Scientist: A phenylalanine sits on a helix near several histidines in our target, the archaeal damage-inducible protein DinB. The starting design is an 82-residue minibinder.

Target: MDLQRLAEYQIWADDQARRLLLDLTEEEFSKDVLPPFGSIRSLCAHITLAIEFNLKHHVDKEEFNPEELGEEIHTAPKEGLLEMWRQADLRLLEYANSRTDETYVFRNFLGEGQITLDQDDYLSQYLLHTQHHRAQIMSALRVMGKEAVTTDYLFYLSDIAK

Starting binder: MDLSPEGIAELVRKLIEMIGHGDEDATVREAITLPPDEIPAIIERLFYLYLYSDQIPSDRVRLFFRVMRRLREEVERRRARQ

The predicted pose of the binder on its target:
Amino acid sequence: MDLQRLAEYQIWADDQARRLLLDLTEEEFSKDVLPPFGSIRSLCAHITLAIEFNLKHHVDKEEFNPEELGEEIHTAPKEGLLEMWRQADLRLLEYANSRTDETYVFRNFLGEGQITLDQDDYLSQYLLHTQHHRAQIMSALRVMGKEAVTTDYLFYLSDIAK
Amino acid sequence: MDLSPEGIAELVRKLIEMIGHGDEDATVREAITLPPDEIPAIIERLFYLYLYSDQIPSDRVRLFFRVMRRLREEVERRRARQ
């Protein structure tokens, strides 16, 4: 599996979404349209925080207060949040390009014990998690009567062949 | 307080439910009944549930972050008294 290519694809796919989101007002961006998951703001912040927390905590081994990072991301003006999201995508690609044999331990937060993950497991988690929420963002746009776009991998391949 | 894996899992479920109902003060009171050395593990579980499950409704996310901050402050306060 070429996870570096998938990380490149994610930047492209999320840029398709981010271009559409730039046209929203702050009120539209923050409107609760998908209860209980909330607003497009909440989805964008959730994606961003998941990537940034895991890279800071597990890869960089940085000490920080994740609740403060979460509040910063969730309350940023729309354009700032979208830029933070784009930077998180770029950090994930950088991580994918710096291959490592290091394993990572998560406490099993739904039960007992621990989960030990390699780099491919982590990359897969972030890529799949982002795809999941990107689909929710596109659904929220449709609920609001906005246009949404397809981000299927085949369209990415078509674009880069040009 | 049941500190077995089953007891901790039940506490985590209770805290998530209380957050969902908007019960900020009650959530903090319940969590701080744990010994201070156990509170960081609860903080970690709650944060991972926020990151990787849909158990925190969006209108409770700000309250969730406040709960997390208050729990961290309590651990720091208790350690400063030692």

How do they meet?

Colleague: That phenylalanine, the target's F53, lies against the binder's third helix, and the fourth helix runs along the target's E67 to H74. Every structure and outcome here comes from evaluating computer models, not from measurement. Each candidate is compared with the template, the best design so far.

Scientist: Is R69→Y in the binder predicted to improve on the template?

Colleague: No, it's a predicted step backward. R69, on the fourth helix, forms a salt bridge with the target's E71. Tyrosine lacks the charge for that, but the model can't place this candidate reliably, so the cause is uncertain.

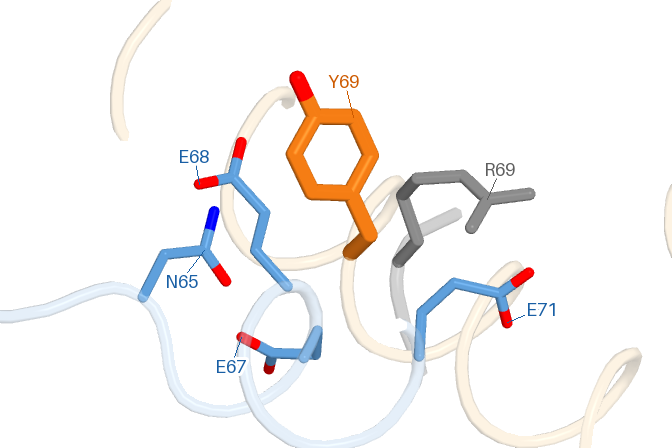
R69→Y near the target's E67, E68 and E71, with the old side chain gray, the new one orange and target residues blue. Dashes in these pictures mark polar contacts in a single prediction; only those that persist from model to model count as bonds in the text.

Scientist: Does S58→A + V61→A + R62→S strengthen or weaken binding?

Colleague: Neither; predicted binding stays about the same. Along the fourth helix, A58 keeps the backbone hydrogen bond to the target's P36 and trades serine's bond to G38 for contact with F37. A61 only grazes the target's H74, where valine rested, and S62 gives up faint contacts with E71 and T75. Smaller side chains seem tolerable here, at least together.

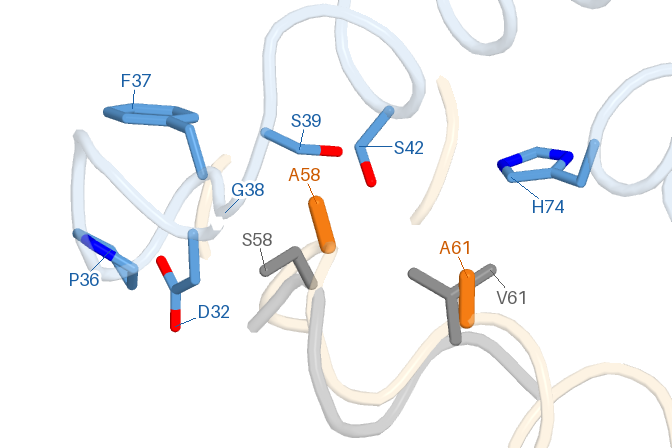
S58→A + V61→A with the target's P36, F37, G38 and H74.

Scientist: Where does F65→A fall: stronger binder, weaker binder or no change?

Colleague: Weaker binder, as predicted by the models. The binder's F65 spreads its ring across the target's L49, E67, G70, E71 and H74. No dependable arrangement emerges with alanine, whose methyl group probably can't cover that surface.

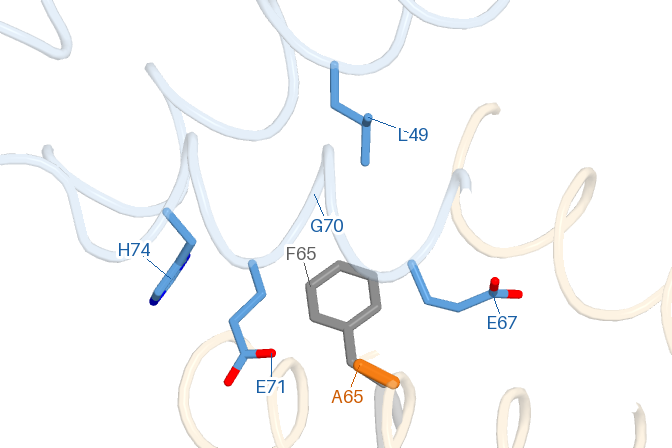
F65→A with the target's L49, E67, G70, E71 and H74.

Scientist: Is binding enhanced by L51→V?

Colleague: No, it's computed to be diminished. The binder's L51, on the third helix, nestles against the target's L49, A50 and F53, while its backbone hydrogen-bonds to H46 and H129. Valine keeps those bonds but rests only on A50, so it is probably too short.

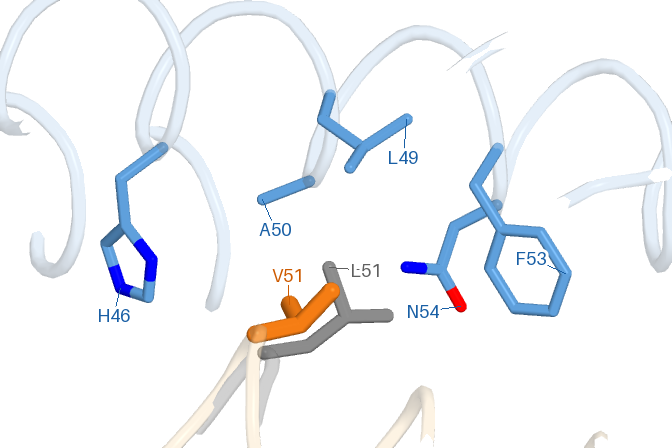
L51→V with the target's H46, L49, A50 and F53.

Scientist: Is the binder's L49→W an improvement?

Colleague: No, it's modelled as on par. This third-helix leucine touches the target's loop at F109 and L110; tryptophan keeps only F109. The binder's R45 swaps its hydrogen bond to the target's G111 for contact with F109, which the binder's Y52 leaves. The extra bulk appears merely to reshuffle contacts.

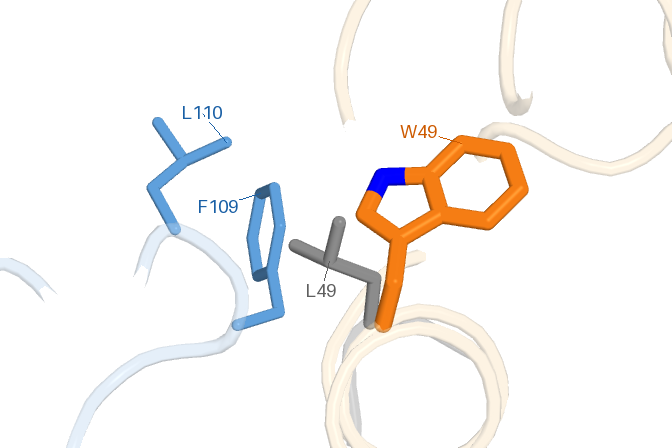
The binder's L49→W with the target's F109 and L110.

Scientist: Would L51→F strengthen binding or weaken it?

Colleague: It's predicted to weaken it. Phenylalanine keeps all of leucine's partners, but the binder's F47 loses the target's L49, and its F65 loses E71. The larger ring may fit only by nudging its neighbors away.

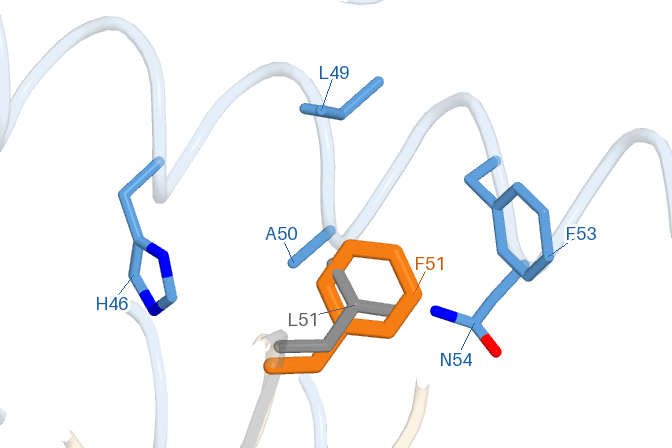
L51→F with the target's H46, L49, A50 and F53.

Scientist: Stronger, weaker or unchanged with R72→H?

Colleague: A weaker binder is expected. R72, on the fourth helix, hydrogen-bonds to the target's N65 and forms a salt bridge with E67. Histidine is shorter and mostly uncharged, so it plausibly suits this acidic patch less well, though its placement is too uncertain to inspect.

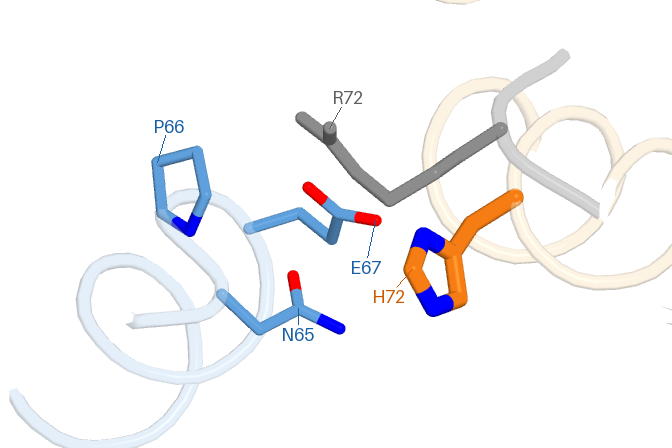
R72→H with the target's N65, P66 and E67.

Scientist: Does L51→Y enhance binding?

Colleague: No, predicted binding is greatly diminished, and no convincing complex forms. Tyrosine brings both bulk and a polar hydroxyl to leucine's nonpolar seat by the target's A50 and F53. Alongside valine and phenylalanine, it suggests a closely fitted pocket.

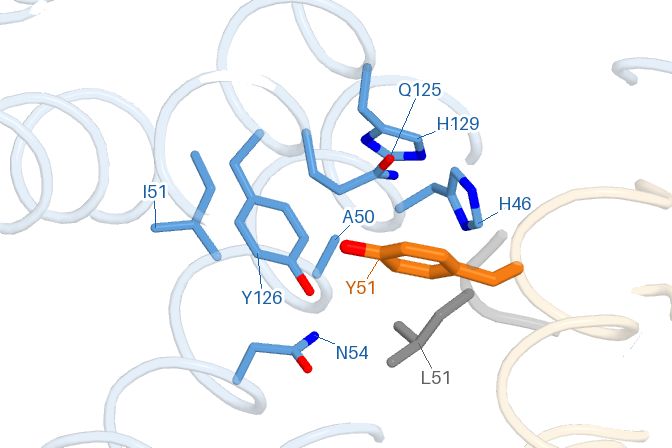
L51→Y with the target's H46, A50, N54, Y126 and H129.

Scientist: Does I43→Y improve on the template?

Colleague: Yes, it's a predicted improvement, and becomes the template. I43, on the third helix, has no lasting target contact, whereas tyrosine reaches the target's P66 and hydrogen-bonds to E67. The binder's R62 settles against E71 and T75, and R72 gains a salt bridge to E68. The binder's D54 leaves F37, and R69 loses its bridge to E71, so that bridge looks dispensable.

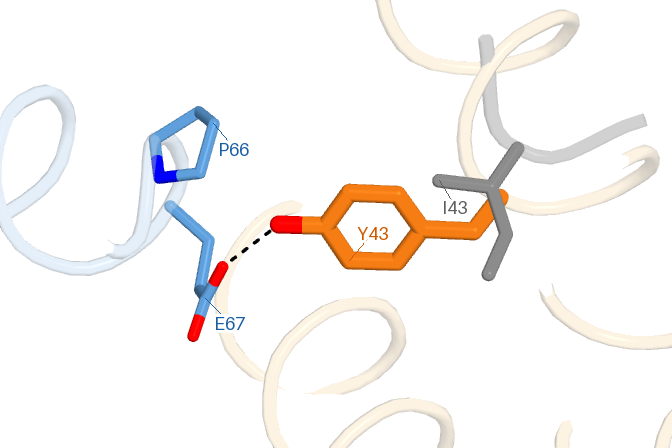
I43→Y with the target's P66 and E67.

Scientist: Does Y43→F make binding stronger or weaker?

Colleague: Neither; computed binding is about level. Without the hydroxyl, the ring has no stable hold on the target's P66 or E67, and the binder's R72 loses its bridge to E68. Those contacts therefore don't explain tyrosine's advantage over isoleucine; the aromatic ring itself may be what counts. The template keeps Y43.

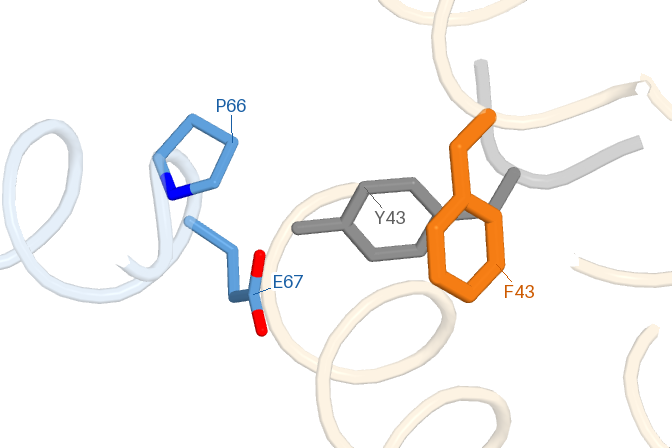
Y43→F with the target's P66 and E67.

Scientist: Which bin for E44→Q + S58→V + R72→Y?

Colleague: A much weaker binder, by prediction, with no trustworthy placement. The edits remove the charges pairing the binder's third-helix E44 with the target's R107, and its R72 with E67 and E68. Branched valine might also crowd the target's P36 loop, which serine only brushes in this template. Their effects can't be separated.

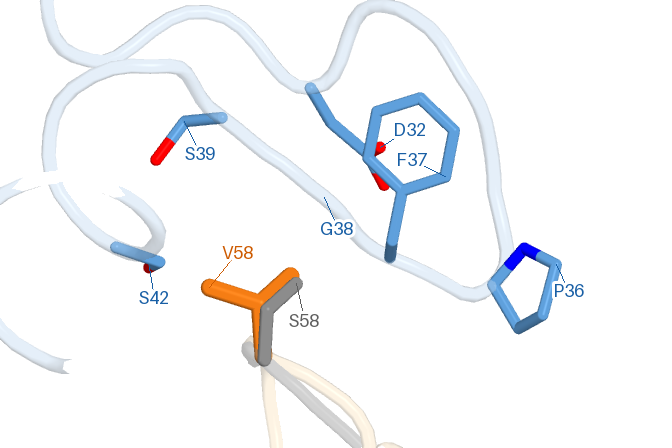
S58→V with the target's P36, F37, G38, S39 and S42.

Scientist: Is binding enhanced by S58→G?

Colleague: Yes, it's predicted to be enhanced, and the edit joins the template. Glycine restores the backbone hydrogen bond to the target's P36, perhaps because having no side chain allows a closer approach. The binder's D54 regains F37, R62 reaches H74 and R69 pairs with E68, although Y50 loses its hydrogen bond to H74.

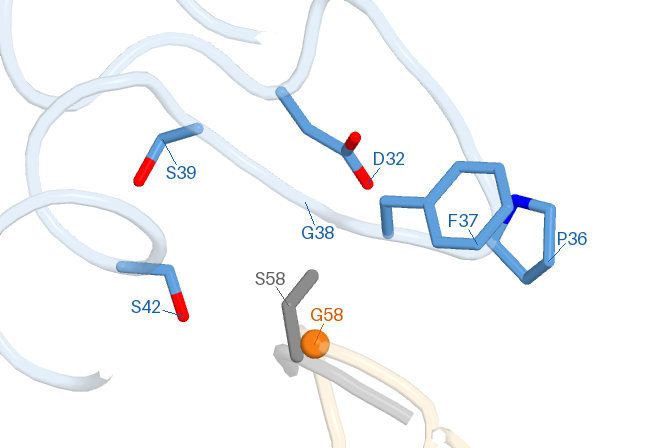
S58→G with the target's P36, F37, G38, S39 and S42.

Scientist: Is A9→R + T33→R + F64→L an improvement?

Colleague: Yes, a modelled improvement, so all three are carried forward. None of the old residues holds the target steadily. R9, on the first helix, now forms a salt bridge with the target's E112, while R33 on the second and L64 on the fourth stay off the interface. The binder's R69 loses E67 and E68. The new bridge is a plausible contributor, but no candidate tests it alone.

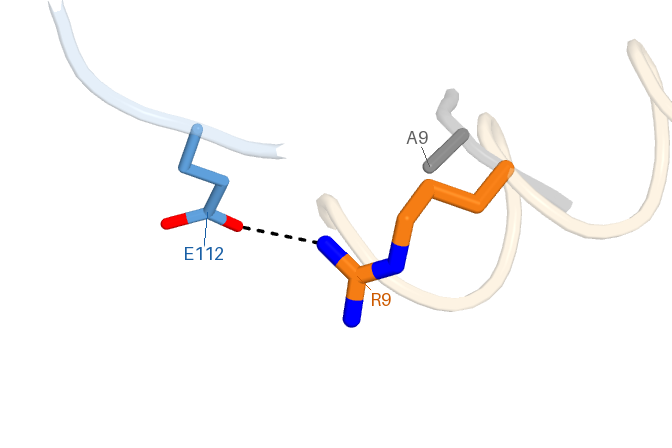
A9→R with the target's E112.

Scientist: Should E44→K + R45→L + R72→F strengthen or weaken binding?

Colleague: They're predicted to weaken it. K44 loses the target's R107 and F109, as suits a positive charge facing arginine, while L45 keeps F109. F72 still touches the target's N65, but without arginine's hydrogen bond or bridges to E67 and E68. The binder's Y48 also loses its bond to H58. Lost charge pairing is a reasonable suspect, though no single edit can be blamed.

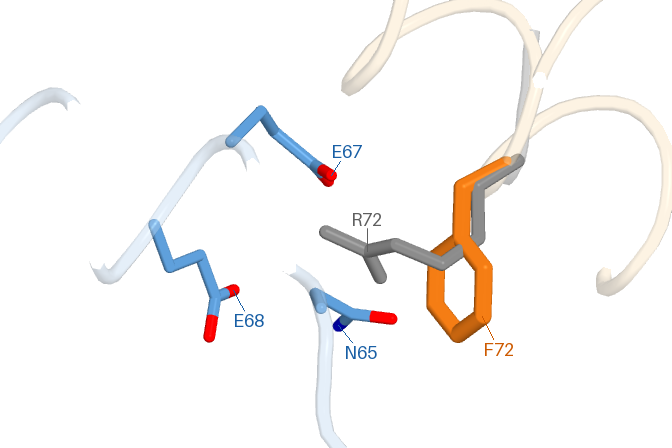
R72→F with the target's N65, E67 and E68.

Scientist: How would you sort R45→Y + Y52→R + F65→M?

Colleague: As a predicted weaker binder. Y45 stays on the target's F109 and adds a hydrogen bond to its backbone. R52, on the third helix, keeps N54 and F106 but loses tyrosine's hydrogen bond and packing with Y126. M65 covers only E67 and G70, giving up the target's L49, E71 and H74. Losing those broad rings may outweigh the new bond.

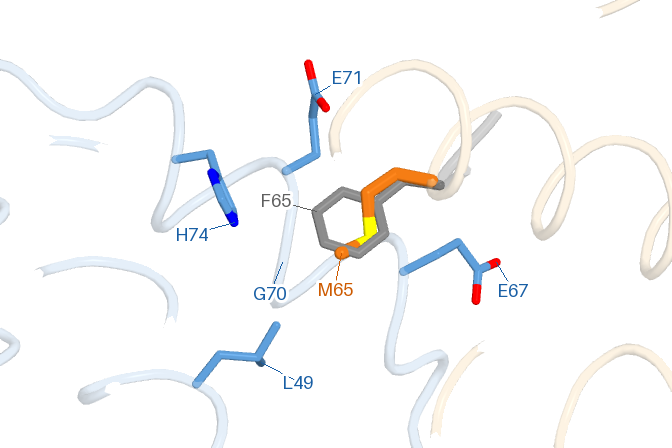
F65→M with the target's L49, E67, G70, E71 and H74.

Scientist: Does R45→Y alone enhance binding?

Colleague: No, predicted binding is essentially unaltered. Arginine and tyrosine both lie against the target's F109, so charge seems unimportant here. That points to Y52→R, F65→M or both as the previous candidate's problem.

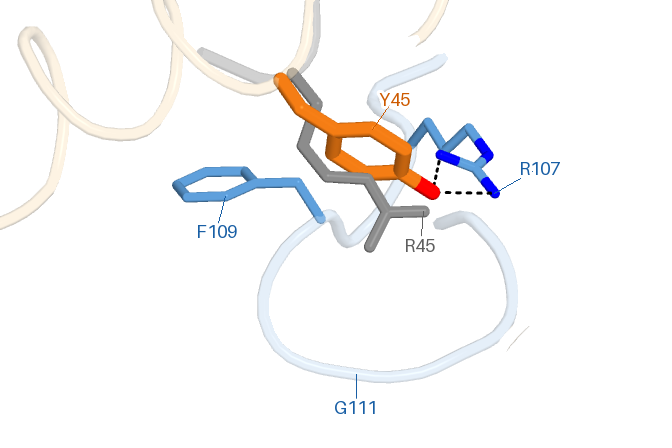
R45→Y with the target's R107, F109 and G111.

Scientist: Is P5→L + F47→T + Y48→V an improvement on the template?

Colleague: No, it's computed to be a step backward. L5, on the first helix, leans on the target's E112, which proline only skims, but the binder's R9 loses its bridge there. On the third helix, T47 keeps the target's F53 and P66 but loses L49. V48 keeps F109 but loses F53 and the hydrogen bond to H58. Shrinking both rings probably leaves the nonpolar center poorly covered, though these edits aren't tested separately.

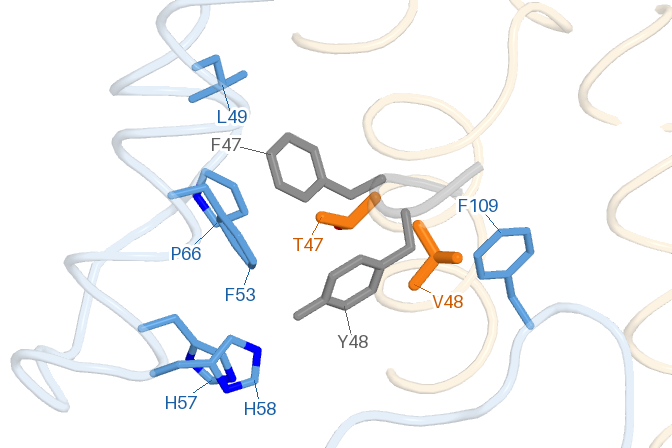
F47→T + Y48→V with the target's L49, F53, H58, P66 and F109.

Scientist: Which design is best overall?

Colleague: The template carrying A9→R + T33→R + I43→Y + S58→G + F64→L. It's predicted to bind far better than the start, with a confidently modelled interface.

Final binder: MDLSPEGIRELVRKLIEMIGHGDEDATVREAIRLPPDEIPAIYERLFYLYLYSDQIPGDRVRLLFRVMRRLREEVERRRARQ

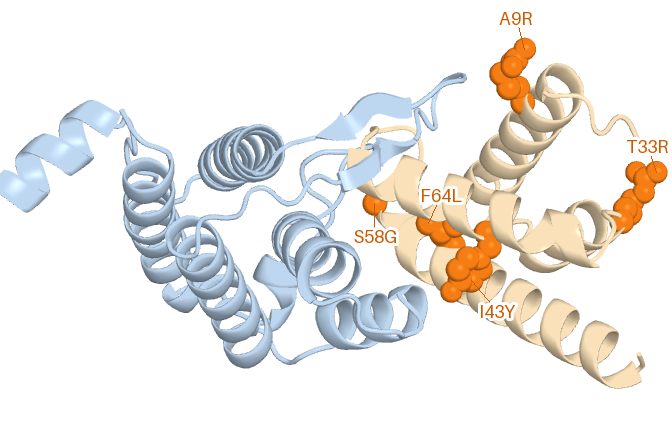
The final complex, with the target pale blue, the binder pale orange and side chains that differ from the start as orange spheres.

Scientist: So what does this target want from a binder?

Colleague: The predictions favor a fitted nonpolar center. That means leucine at binder position 51, against the target's L49, A50 and F53, and a broad ring at 65, reaching across to H74. They also favor an aromatic residue at 43, glycine at 58 beside the target's P36, and arginine at 72 facing E67 and E68.

With less certainty, since the evidence comes from combined edits, they favor the binder's rings at 47, 48 and 52, glutamate at 44 opposite the target's R107, and arginine at 9 opposite E112. Binder positions 45 and 49 appear more forgiving. The changes to avoid are a shorter or aromatic side chain at 51, a small one at 65, tyrosine at 69 and removal of the positive charge at 72.